The target is single-stranded DNA-binding protein, and the binder is a 72-residue minibinder.

Target sequence: MAINVITVSGNLGKDCEQRWTPAGKAVASFSLPVKQGYGEHEKTSWVICKMFGAKAEKLPEHLKKGMKVTVTGEFIMEEWTGQDGNKRSAPVIIVNQLDFSNNQAGSQKPQTQQAPARNEPPMDFDYDVPF
Starting binder, the first parent sequence: SYFDELEKILEKYVEFIVLTLPDKEAGRFFDGMLNALEIMAKNDPDNADEYQMIIQSIPTDFLMYKDIKRNQ

Folding the sequences together gives this model.
């Protein structure tokens, strides 16, 4: 067993897509631009977030273009065969947890200071903020 | 808008190739579509950001339809 956890945030570039398999199971996904770096060195990486089961049934109606979301899940590069037989791939997160908010671009001064640290666990060593 | 309609057309194309072709061929056709979009972006610099938005988001549809097909 290996550790595989990724947590990223970004704003949806388009509405979340929801579809149903012939067996009646929901699948849903959306593309998420994730920024890294600052200023002129800032780069954007697009990742695909996939949801199955209850999340795929319930969440897509709330996941609209422009909304900020934070996902935690498992990372994988999914592959396919390209035009000349070469492998192509895309980064995918299999979503375990998702958090979102309805930020309006024109009215937010969402917070004037940095988000606070979250929670503090029952550490018997140091007090730390594990997640 | 032109790009909203383009994206709708491309999504339907992706659904068609994934659900009707063998997986290997669907991948080849999808890759060809992405390459075509890159060329369109180069030939239309005023709209390159719109093309790039589609290029970066449309693999989501491709992989979603592959998942749906796999669960048939």
């Amino acid at each position: 067993m290996a550790i595989n956890v990724i947590t990223v945030s970004g704003n949806l570039g388009k509405d979340c897509e929801q579809r149903w398999t012939p067996a009646g199971k929901a699948v849903a996904s959306f593309s998420l631009p994730v920024k890294q770096g600052y200023g002129e060195h800032e780069k954007t990486s697009w990742v695909i977030c996939k949801m199955f089961g209850a999340k795929a049934e319930k969440l897509p109606e709330h996941l609209k273009k422009g909304m900020k979301v934070t996902v935690t899940g498992e990372f994988i590069m999914e592959e396919w065969t390209g035009q000349d037989g070469n492998k192509r791939s895309a980064p995918v997160i299999i979503v375990n947890q998702l958090d979102f908010s309805n930020n309006q671009a024109g009215s937010q001064k969402p917070q004037t200071q940095q988000a606070p640290a979250r929670n503090e666990p029952p550490m018997d060593f140091d007090y730390d903020v594990p997640f | 808008s032109y790009f909203d309609e383009l994206e709708k057309i491309l999504e339907k194309y992706v659904e068609f190739i994934v659900l009707t072709l063998p997986d290997k061929e669907a991948g080849r056709f999808f890759d060809g579509m992405l390459n075509a979009l890159e060329i369109m972006a180069k030939n239309d610099p005023d709209n390159a950001d719109e093309y790039q938005m589609i290029i970066q988001s449309i693999p989501t549809d491709f992989l979603m339809y592959k998942d749906i097909k796999r669960n048939q």

Every effect reported here rests on how a structure prediction model scores the interface, so structures and outcomes alike are computed, not measured.

Binder residue F62, on helix 3, lies against the target's W80. What happens if its ring is swapped for a branched aliphatic side chain, F62I?

Prediction: the design ranks far worse than the parent sequence. The model no longer settles on a dependable placement for the binder, so there are no new contacts to read. Isoleucine is also greasy but has no aromatic ring to set against a tryptophan, which is a plausible reason. A design that does not rank better is dropped, so the parent sequence stands.

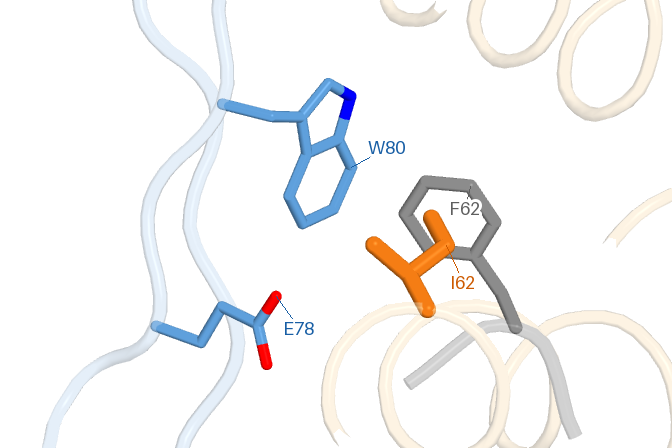
Close-up of F62I beside the target's E78 and W80, with the old side chain in gray, the new one in orange and the target's residues in blue. These views use one predicted model apiece and draw its polar contacts as dashes; the text goes by what most predictions agree on, which may be fewer bonds.

Now take four mutations on helix 3 together: M53H, D61N, F62T and L63E. In the parent sequence, M53 rests on the target's W46, D61 forms a salt bridge with K14 while sitting near the like-charged E17, F62 covers W80, and L63 lies against I48 and E78. Can the helix take all four?

Prediction: far worse, again with no trustworthy placement. The parent sequence is unchanged. The set makes a mostly greasy surface more polar, which probably hurts, but nothing here separates the four.

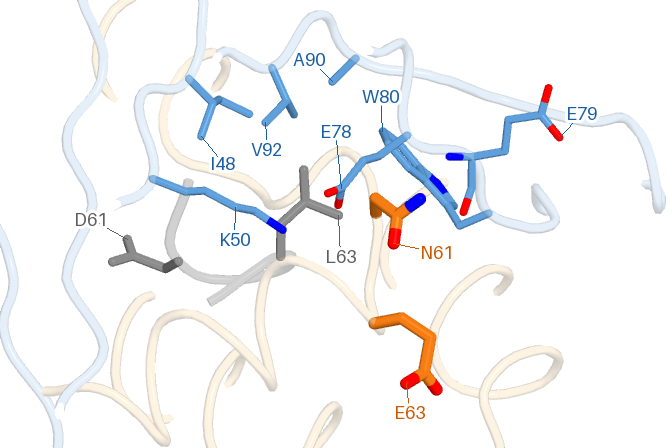
Close-up of L63E and D61N, laid onto the earlier design's pose, near the target's I48, K50, E78, E79, W80, A90 and V92.

What about three gentler mutations: R28K, G32A and Y65F? On helix 2, R28 shares a backbone-to-backbone hydrogen bond with the target's T81 and lies on G82, while G32 only grazes Q83. On helix 3, Y65 hydrogen-bonds to R19.

Prediction: this design ranks better, and all three mutations carry forward into a new parent sequence. K28 keeps both of R28's contacts, A32 now rests on Q83, and F65 lies against R19 without the hydrogen bond. The small side chain added at 32 may help by filling space, though the three effects are not separated.

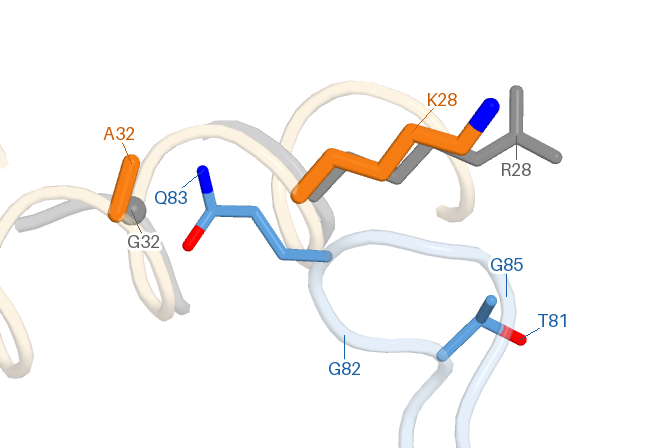
Close-up of R28K and G32A near the target's T81, G82, Q83 and G85.

L63 now touches the target's I48, E78 and W80. If L63E is made alone, does a negative charge fit there?

Prediction: no, the design ranks far worse and the modelled placement is again unreliable. The likely reason is that glutamate puts a charge among greasy neighbors and close to E78, which is also negative. With only one mutation made, the drop belongs to position 63. The parent sequence stays.

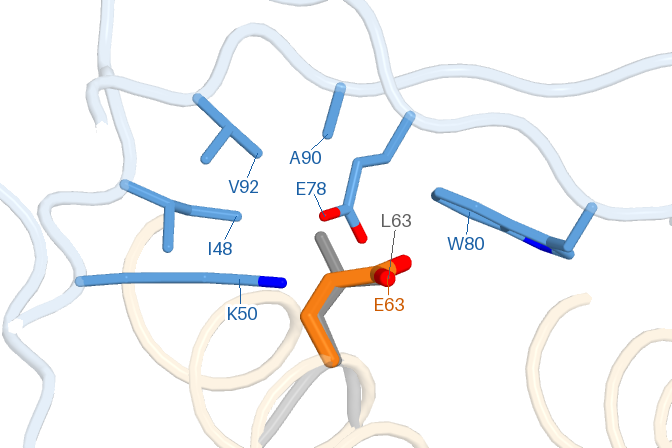
Close-up of L63E, laid onto the earlier design's pose, near the target's I48, K50, E78, W80, A90 and V92.

Further up helix 3, Q56 rests on the target's W46. What if its side chain is removed altogether, with Q56G?

Prediction: a far worse rank, and the parent sequence holds. G56 makes only slight contact with S31 and W46. Contacts elsewhere go too: K28's backbone hydrogen bond with T81, A32's contact with Q83 and D67's packing on K50. Glycine offers no side chain to cover the tryptophan and tends to loosen a helix, so either could contribute.

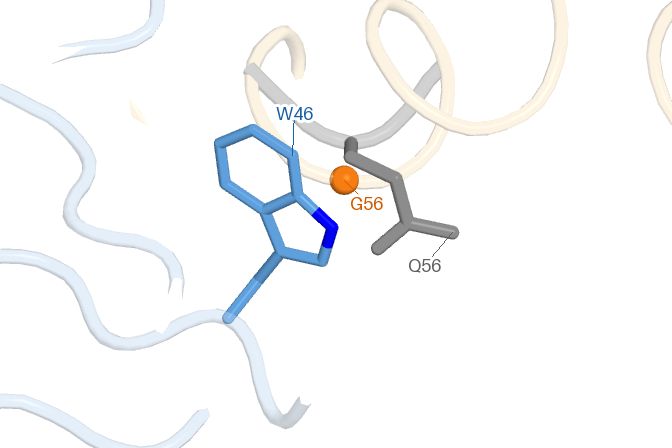
Close-up of Q56G beside the target's W46.

Consider E11I, K28Q and D31Y together. E11, on helix 1, forms a salt bridge with the target's R19, though the like-charged E17 is close by. K28 has its backbone hydrogen bond with T81 and lies on G82. D31 touches G82, Q83 and R88, hydrogen-bonds to the backbone of Q83 and forms a salt bridge with R88. Can greasier or neutral side chains replace these charges?

Prediction: the rank falls far below the parent sequence, which is kept, and the binder's position cannot be trusted. Losing the negative charges opposite R19 and R88 is a reasonable suspect, but the blame cannot be divided.

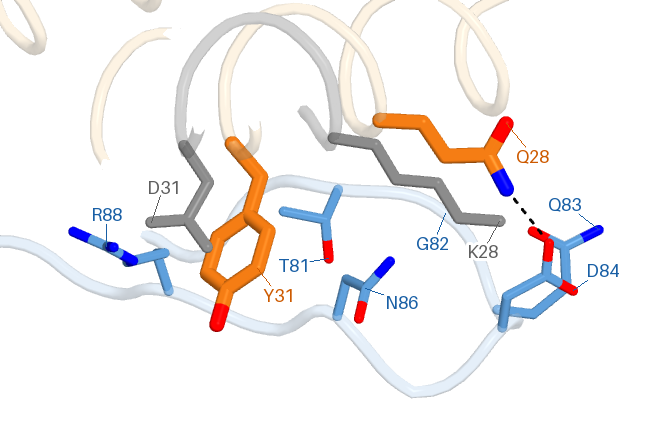
Close-up of D31Y and K28Q near the target's T81, G82, Q83, D84, N86 and R88.

Suppose the charge at 31 is kept but made longer, in a design carrying E7D, E11L, D31E and L34V. E7 packs on the target's K14 and forms a salt bridge with it; E11 and D31 make the contacts just described; L34 has no steady contact with the target. Is keeping the charge enough?

Prediction: not in this company. The design ranks far worse, no reliable pose emerges, and the parent sequence remains. E11L does remove the charge that pairs with R19, which may matter, but the separate effects of E7D and D31E stay unknown.

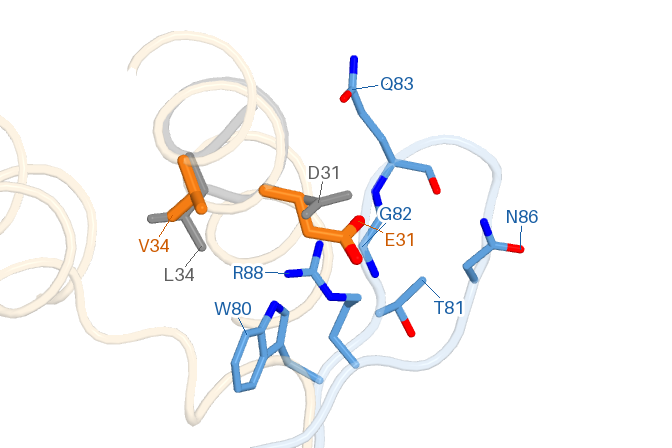
Close-up of D31E and L34V, laid onto the earlier design's pose, near the target's W80, T81, G82, Q83, N86 and R88.

Next come E11Y, E15I, D31T and L63F. E11 and D31 hold their salt bridges with the target's R19 and R88, E15 has no steady contact, and L63 lies against I48, E78 and W80. Does a larger greasy residue at 63 fit alongside three lost charges?

Prediction: far worse, with the placement unsettled once more and no change of parent sequence. Three negative side chains vanish from a binder that faces several positive target residues, a likely cost. Whether phenylalanine at 63 is harmful in itself cannot be told.

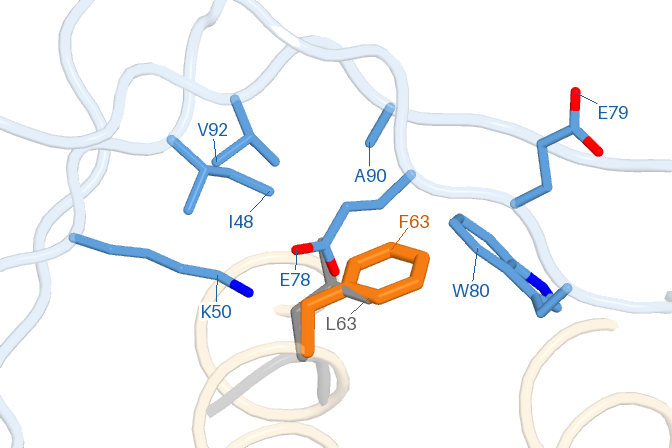
Close-up of L63F, laid onto the earlier design's pose, near the target's I48, K50, E78, E79, W80, A90 and V92.

P59, on helix 3, only brushes the target's I48. What does P59I do?

Prediction: the design ranks better, and I59 joins the parent sequence. Isoleucine now packs properly on I48, and S57 gains a hydrogen bond to K14, although K28's backbone bond with T81 and D67's packing on K50 are lost. A greasy side chain meeting a greasy target residue is the simplest explanation.

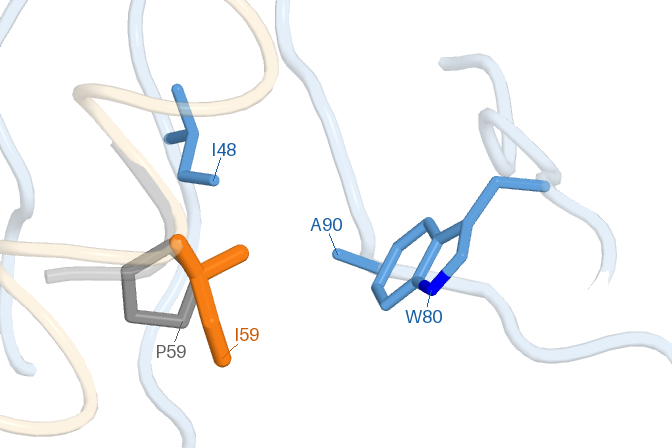
Close-up of P59I near the target's I48, W80 and A90.

Could a positive charge work at the edge? Try E7K, A32K and F65I. E7 forms a salt bridge with the target's K14, A32 rests on Q83, and F65 lightly touches R19.

Prediction: this one ranks worse, though not drastically, and the parent sequence stays. K7 barely meets K14, while K32 still lies on Q83 and I65 packs on R19. E15 gains a salt bridge with R19, and S57 packs on K14. Lysine facing lysine is a probable weakness, but the three mutations were made together.

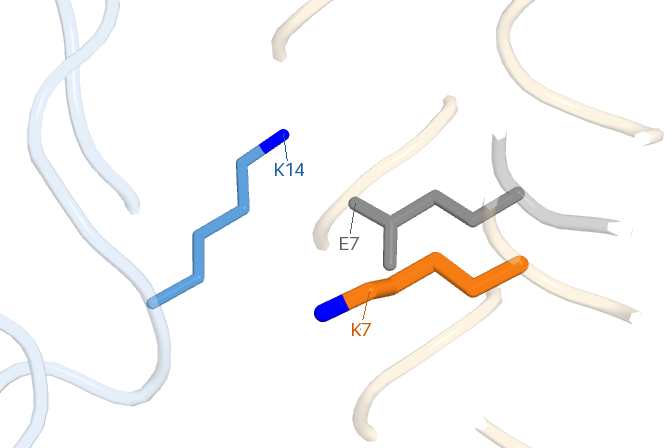
Close-up of E7K beside the target's K14.

What of E11Y, I59Q and D67T? E11 pairs with the target's R19 close to E17, I59 packs on I48, and D67 forms a salt bridge with K50 close to the like-charged E78.

Prediction: it ranks far worse, so the parent sequence is retained, yet the new contacts look plentiful. Y11 hydrogen-bonds to E17 and R19 and packs on E17; Q59 lies on W80 and A90; T67 touches V27 and F52 and hydrogen-bonds to K50. L63 also packs on I48, and its backbone hydrogen-bonds to K50. One inference is that these do not make up for two lost salt bridges, but the contacts alone do not settle it.

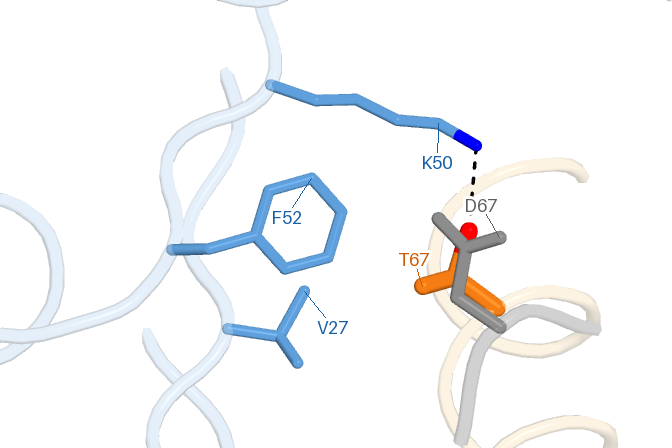
Close-up of D67T near the target's V27, K50 and F52.

Return to Q56, against the target's W46. Glycine has been tried; what about Q56A?

Prediction: the design ranks better, and A56 enters the parent sequence. Alanine still packs on W46. It is small and nonpolar, so it probably suits the tryptophan without burying a polar amide, while keeping the methyl group that glycine lacks.

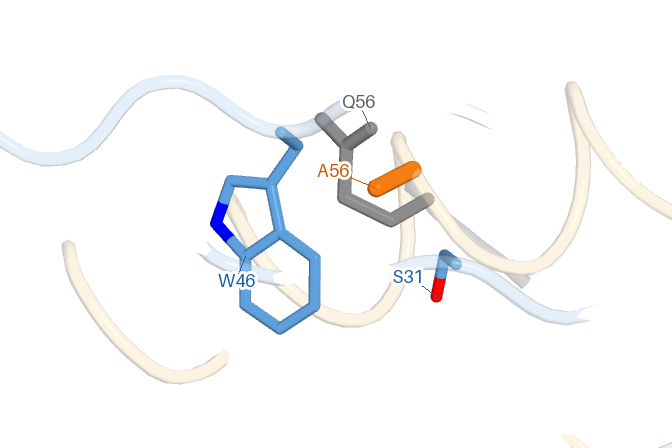
Close-up of Q56A near the target's S31 and W46.

K8, on helix 1, has no steady contact with the target. Does K8R matter?

Prediction: the rank is level with the parent sequence, which is kept. R8 makes no steady contact either. E11's salt bridge moves from R19 to K14, and Q52 loses its packing on W46. One positive side chain replaces another away from the target, so little change is unsurprising.

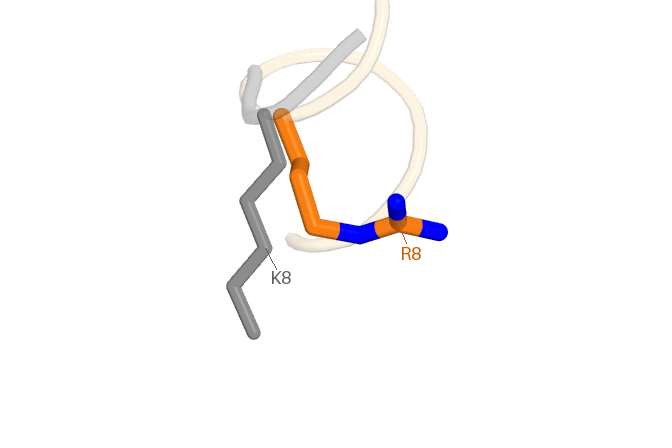
Close-up of K8R, with no target residue close enough to be drawn.

On helix 2, N35 hydrogen-bonds to the target's Q83 and R88. What if the same amide sits on a longer side chain, N35Q?

Prediction: no real difference in rank, so the parent sequence stays as it is. Q35 keeps the hydrogen bond to Q83 but not the one to R88, and L63 loses its packing on W80. The retained amide may explain why so little changes.

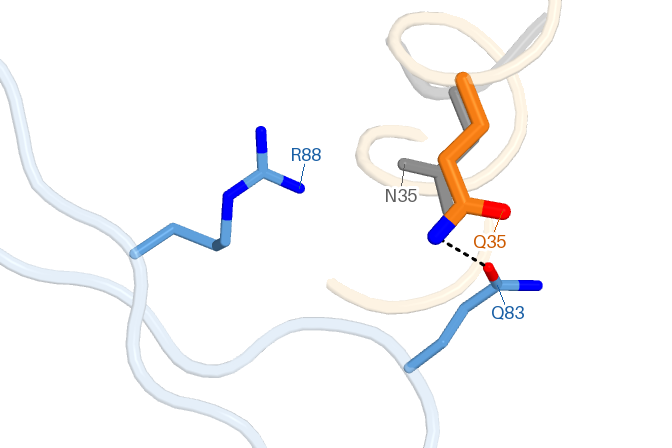
Close-up of N35Q near the target's Q83 and R88.

Would more aromatic surface help? The design is F30Y, A32N, Q52W and F62Y. F30 and F62 both pack on the target's W80, A32 grazes Q83, and Q52 lies on W46.

Prediction: far worse, without a dependable pose, and the parent sequence is unchanged. The two tyrosines bring polar hydroxyls to a greasy patch around W80, a possible cause, but the bulky Q52W and the polar A32N are equally open to suspicion.

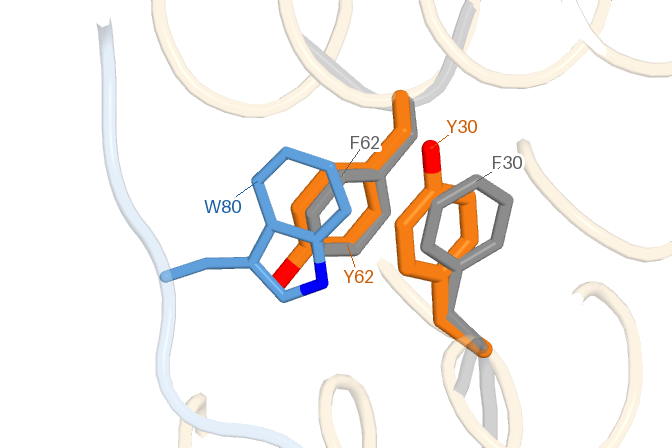
Close-up of F30Y and F62Y, laid onto the earlier design's pose, beside the target's W80.

I68, near the end of helix 3, packs on the target's R19 and V27. Does moving the branch in its side chain, I68L, change anything?

Prediction: about the same rank, and the parent sequence keeps I68. L68 packs on the same two residues. The side chains are equal in size and both greasy, which fits the result.

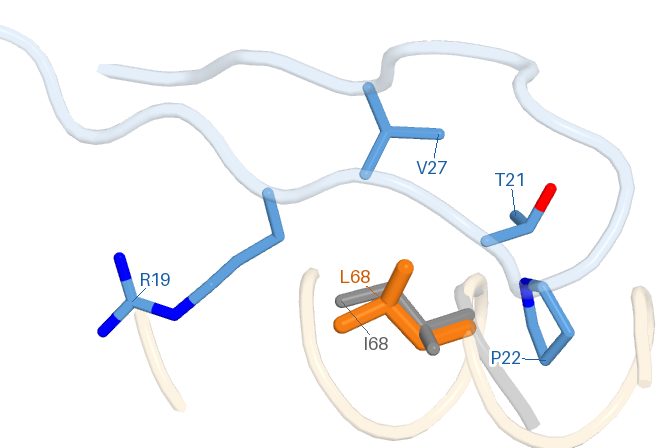
Close-up of I68L near the target's R19, T21, P22 and V27.

What if three positions go back to their starting residues, with A32G, A56Q and I59P? A32 touches Q83 lightly, A56 packs on W46, and I59 lies on the target's I48 and W80.

Prediction: the design ranks far worse, so the parent sequence keeps all three newer residues. G32 still grazes Q83 and Q56 still packs on W46, but P59 barely reaches I48. K28 gains packing on Q83, while E7 loses K14, Q52 loses W46 and M53 loses G13. The loss of greasy contact at 59 is the clearest likely contributor, though not an isolated one.

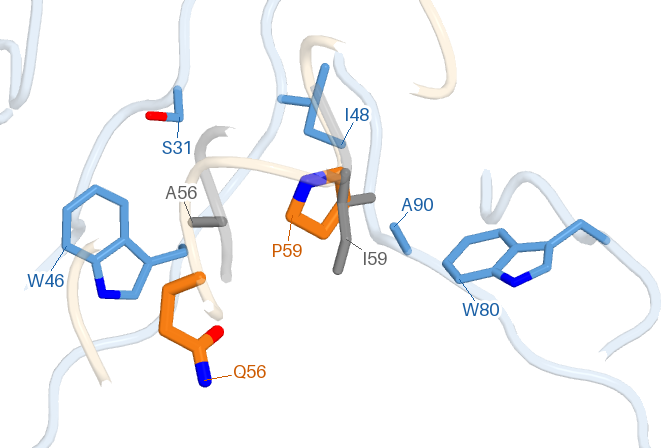
Close-up of I59P and A56Q near the target's S31, W46, I48, W80 and A90.

Now four mutations spread over all three helices: E7M, F30L, N35Q and K66R. E7 packs on the target's K14 and forms a salt bridge with it, F30 rests on W80, N35 hydrogen-bonds to Q83 and R88, and K66 barely touches W80. Is the sum a gain or a loss?

Prediction: it ranks better, and all four carry forward. M7 and L30 still pack on K14 and W80, and Q35 keeps its bond to Q83. R66 forms a salt bridge with E78 and hydrogen-bonds to the backbone of E79. D4 now pairs with K65, E11 pairs with K14 instead of R19, and S57 packs on K14; Q52 loses W46 and L63 loses W80. The positive charge of R66 meeting E78 is a likely help, but the gain belongs to the set.

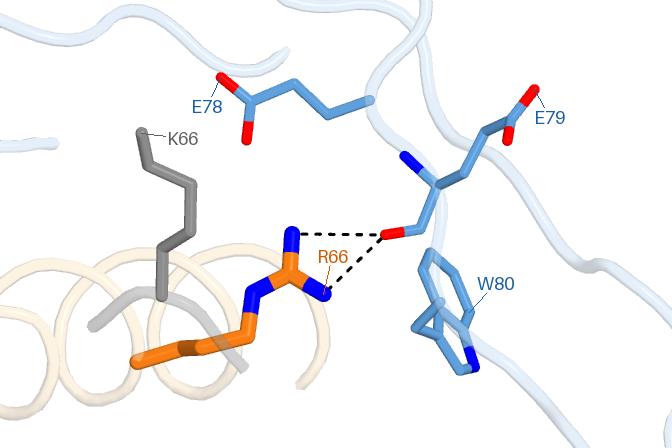
Close-up of K66R near the target's E78, E79 and W80.

Finally, N71 sits in the loop after helix 3 and only skims the target's T21 and A23. Does N71A cost anything?

Prediction: the ranks are level, and the parent sequence keeps N71. A71 still skims T21. A side chain with so little contact probably had little to lose.

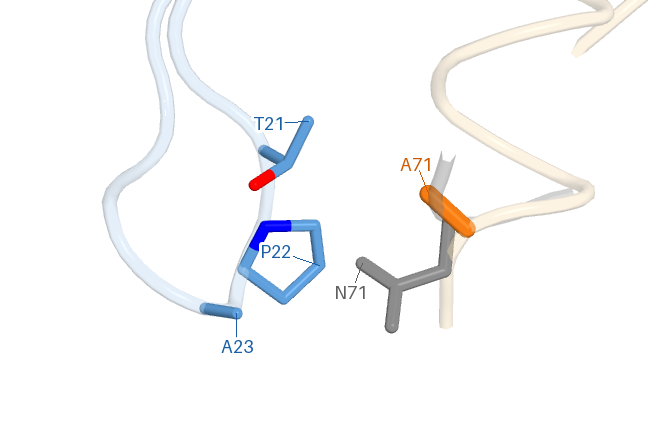
Close-up of N71A near the target's T21, P22 and A23.

The best design is therefore the parent sequence carrying E7M, R28K, F30L, G32A, N35Q, Q56A, P59I, Y65F and K66R, and it ranks far better than the starting design.

Final binder: SYFDELMKILEKYVEFIVLTLPDKEAGKFLDAMLQALEIMAKNDPDNADEYQMIIASIITDFLMFRDIKRNQ

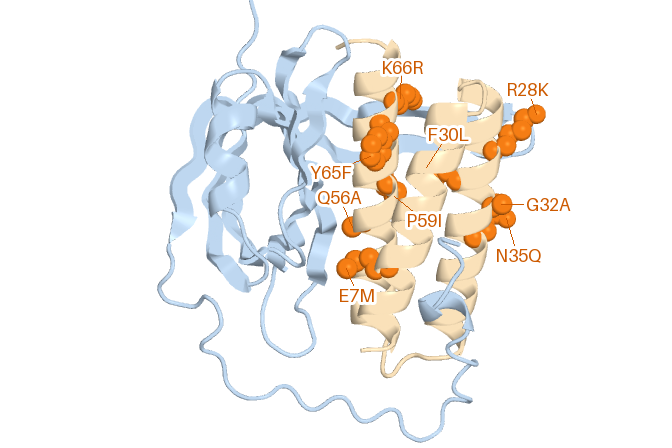
The whole final complex, with the target in pale blue, the binder in pale orange and the side chains that differ from the start as orange spheres.

What, then, does this target want from a binder? The predictions favor a greasy helix 3 laid across W46, I48 and W80. Position 62 wants phenylalanine: isoleucine alone ranks far worse, and threonine and tyrosine fail in company. Position 63 wants leucine and rejects glutamate; phenylalanine there is untested alone. Position 59 favors isoleucine over proline, and position 56 favors alanine over glutamine, with glycine worst. Position 68 accepts isoleucine or leucine equally.

Around that core, the predictions favor charges that oppose the target's. Keep D31 facing R88, E11 near K14 and R19, and D67 facing K50; every design that changes one of them ranks far worse, though always alongside other mutations. Arginine at 66, opposite E78, belongs to a set that ranks better. At position 7, methionine appears in a better design and lysine, facing K14, in a worse one, so neither effect is isolated. Position 30 keeps its contact with W80 as leucine, again within a successful set.

Some positions are forgiving: 8, 35 and 71 each take a single mutation with little change. What the predictions advise against is a negative charge near E78, glycine beneath W46, and several changes at once to the residues that meet W80, R88 and K50.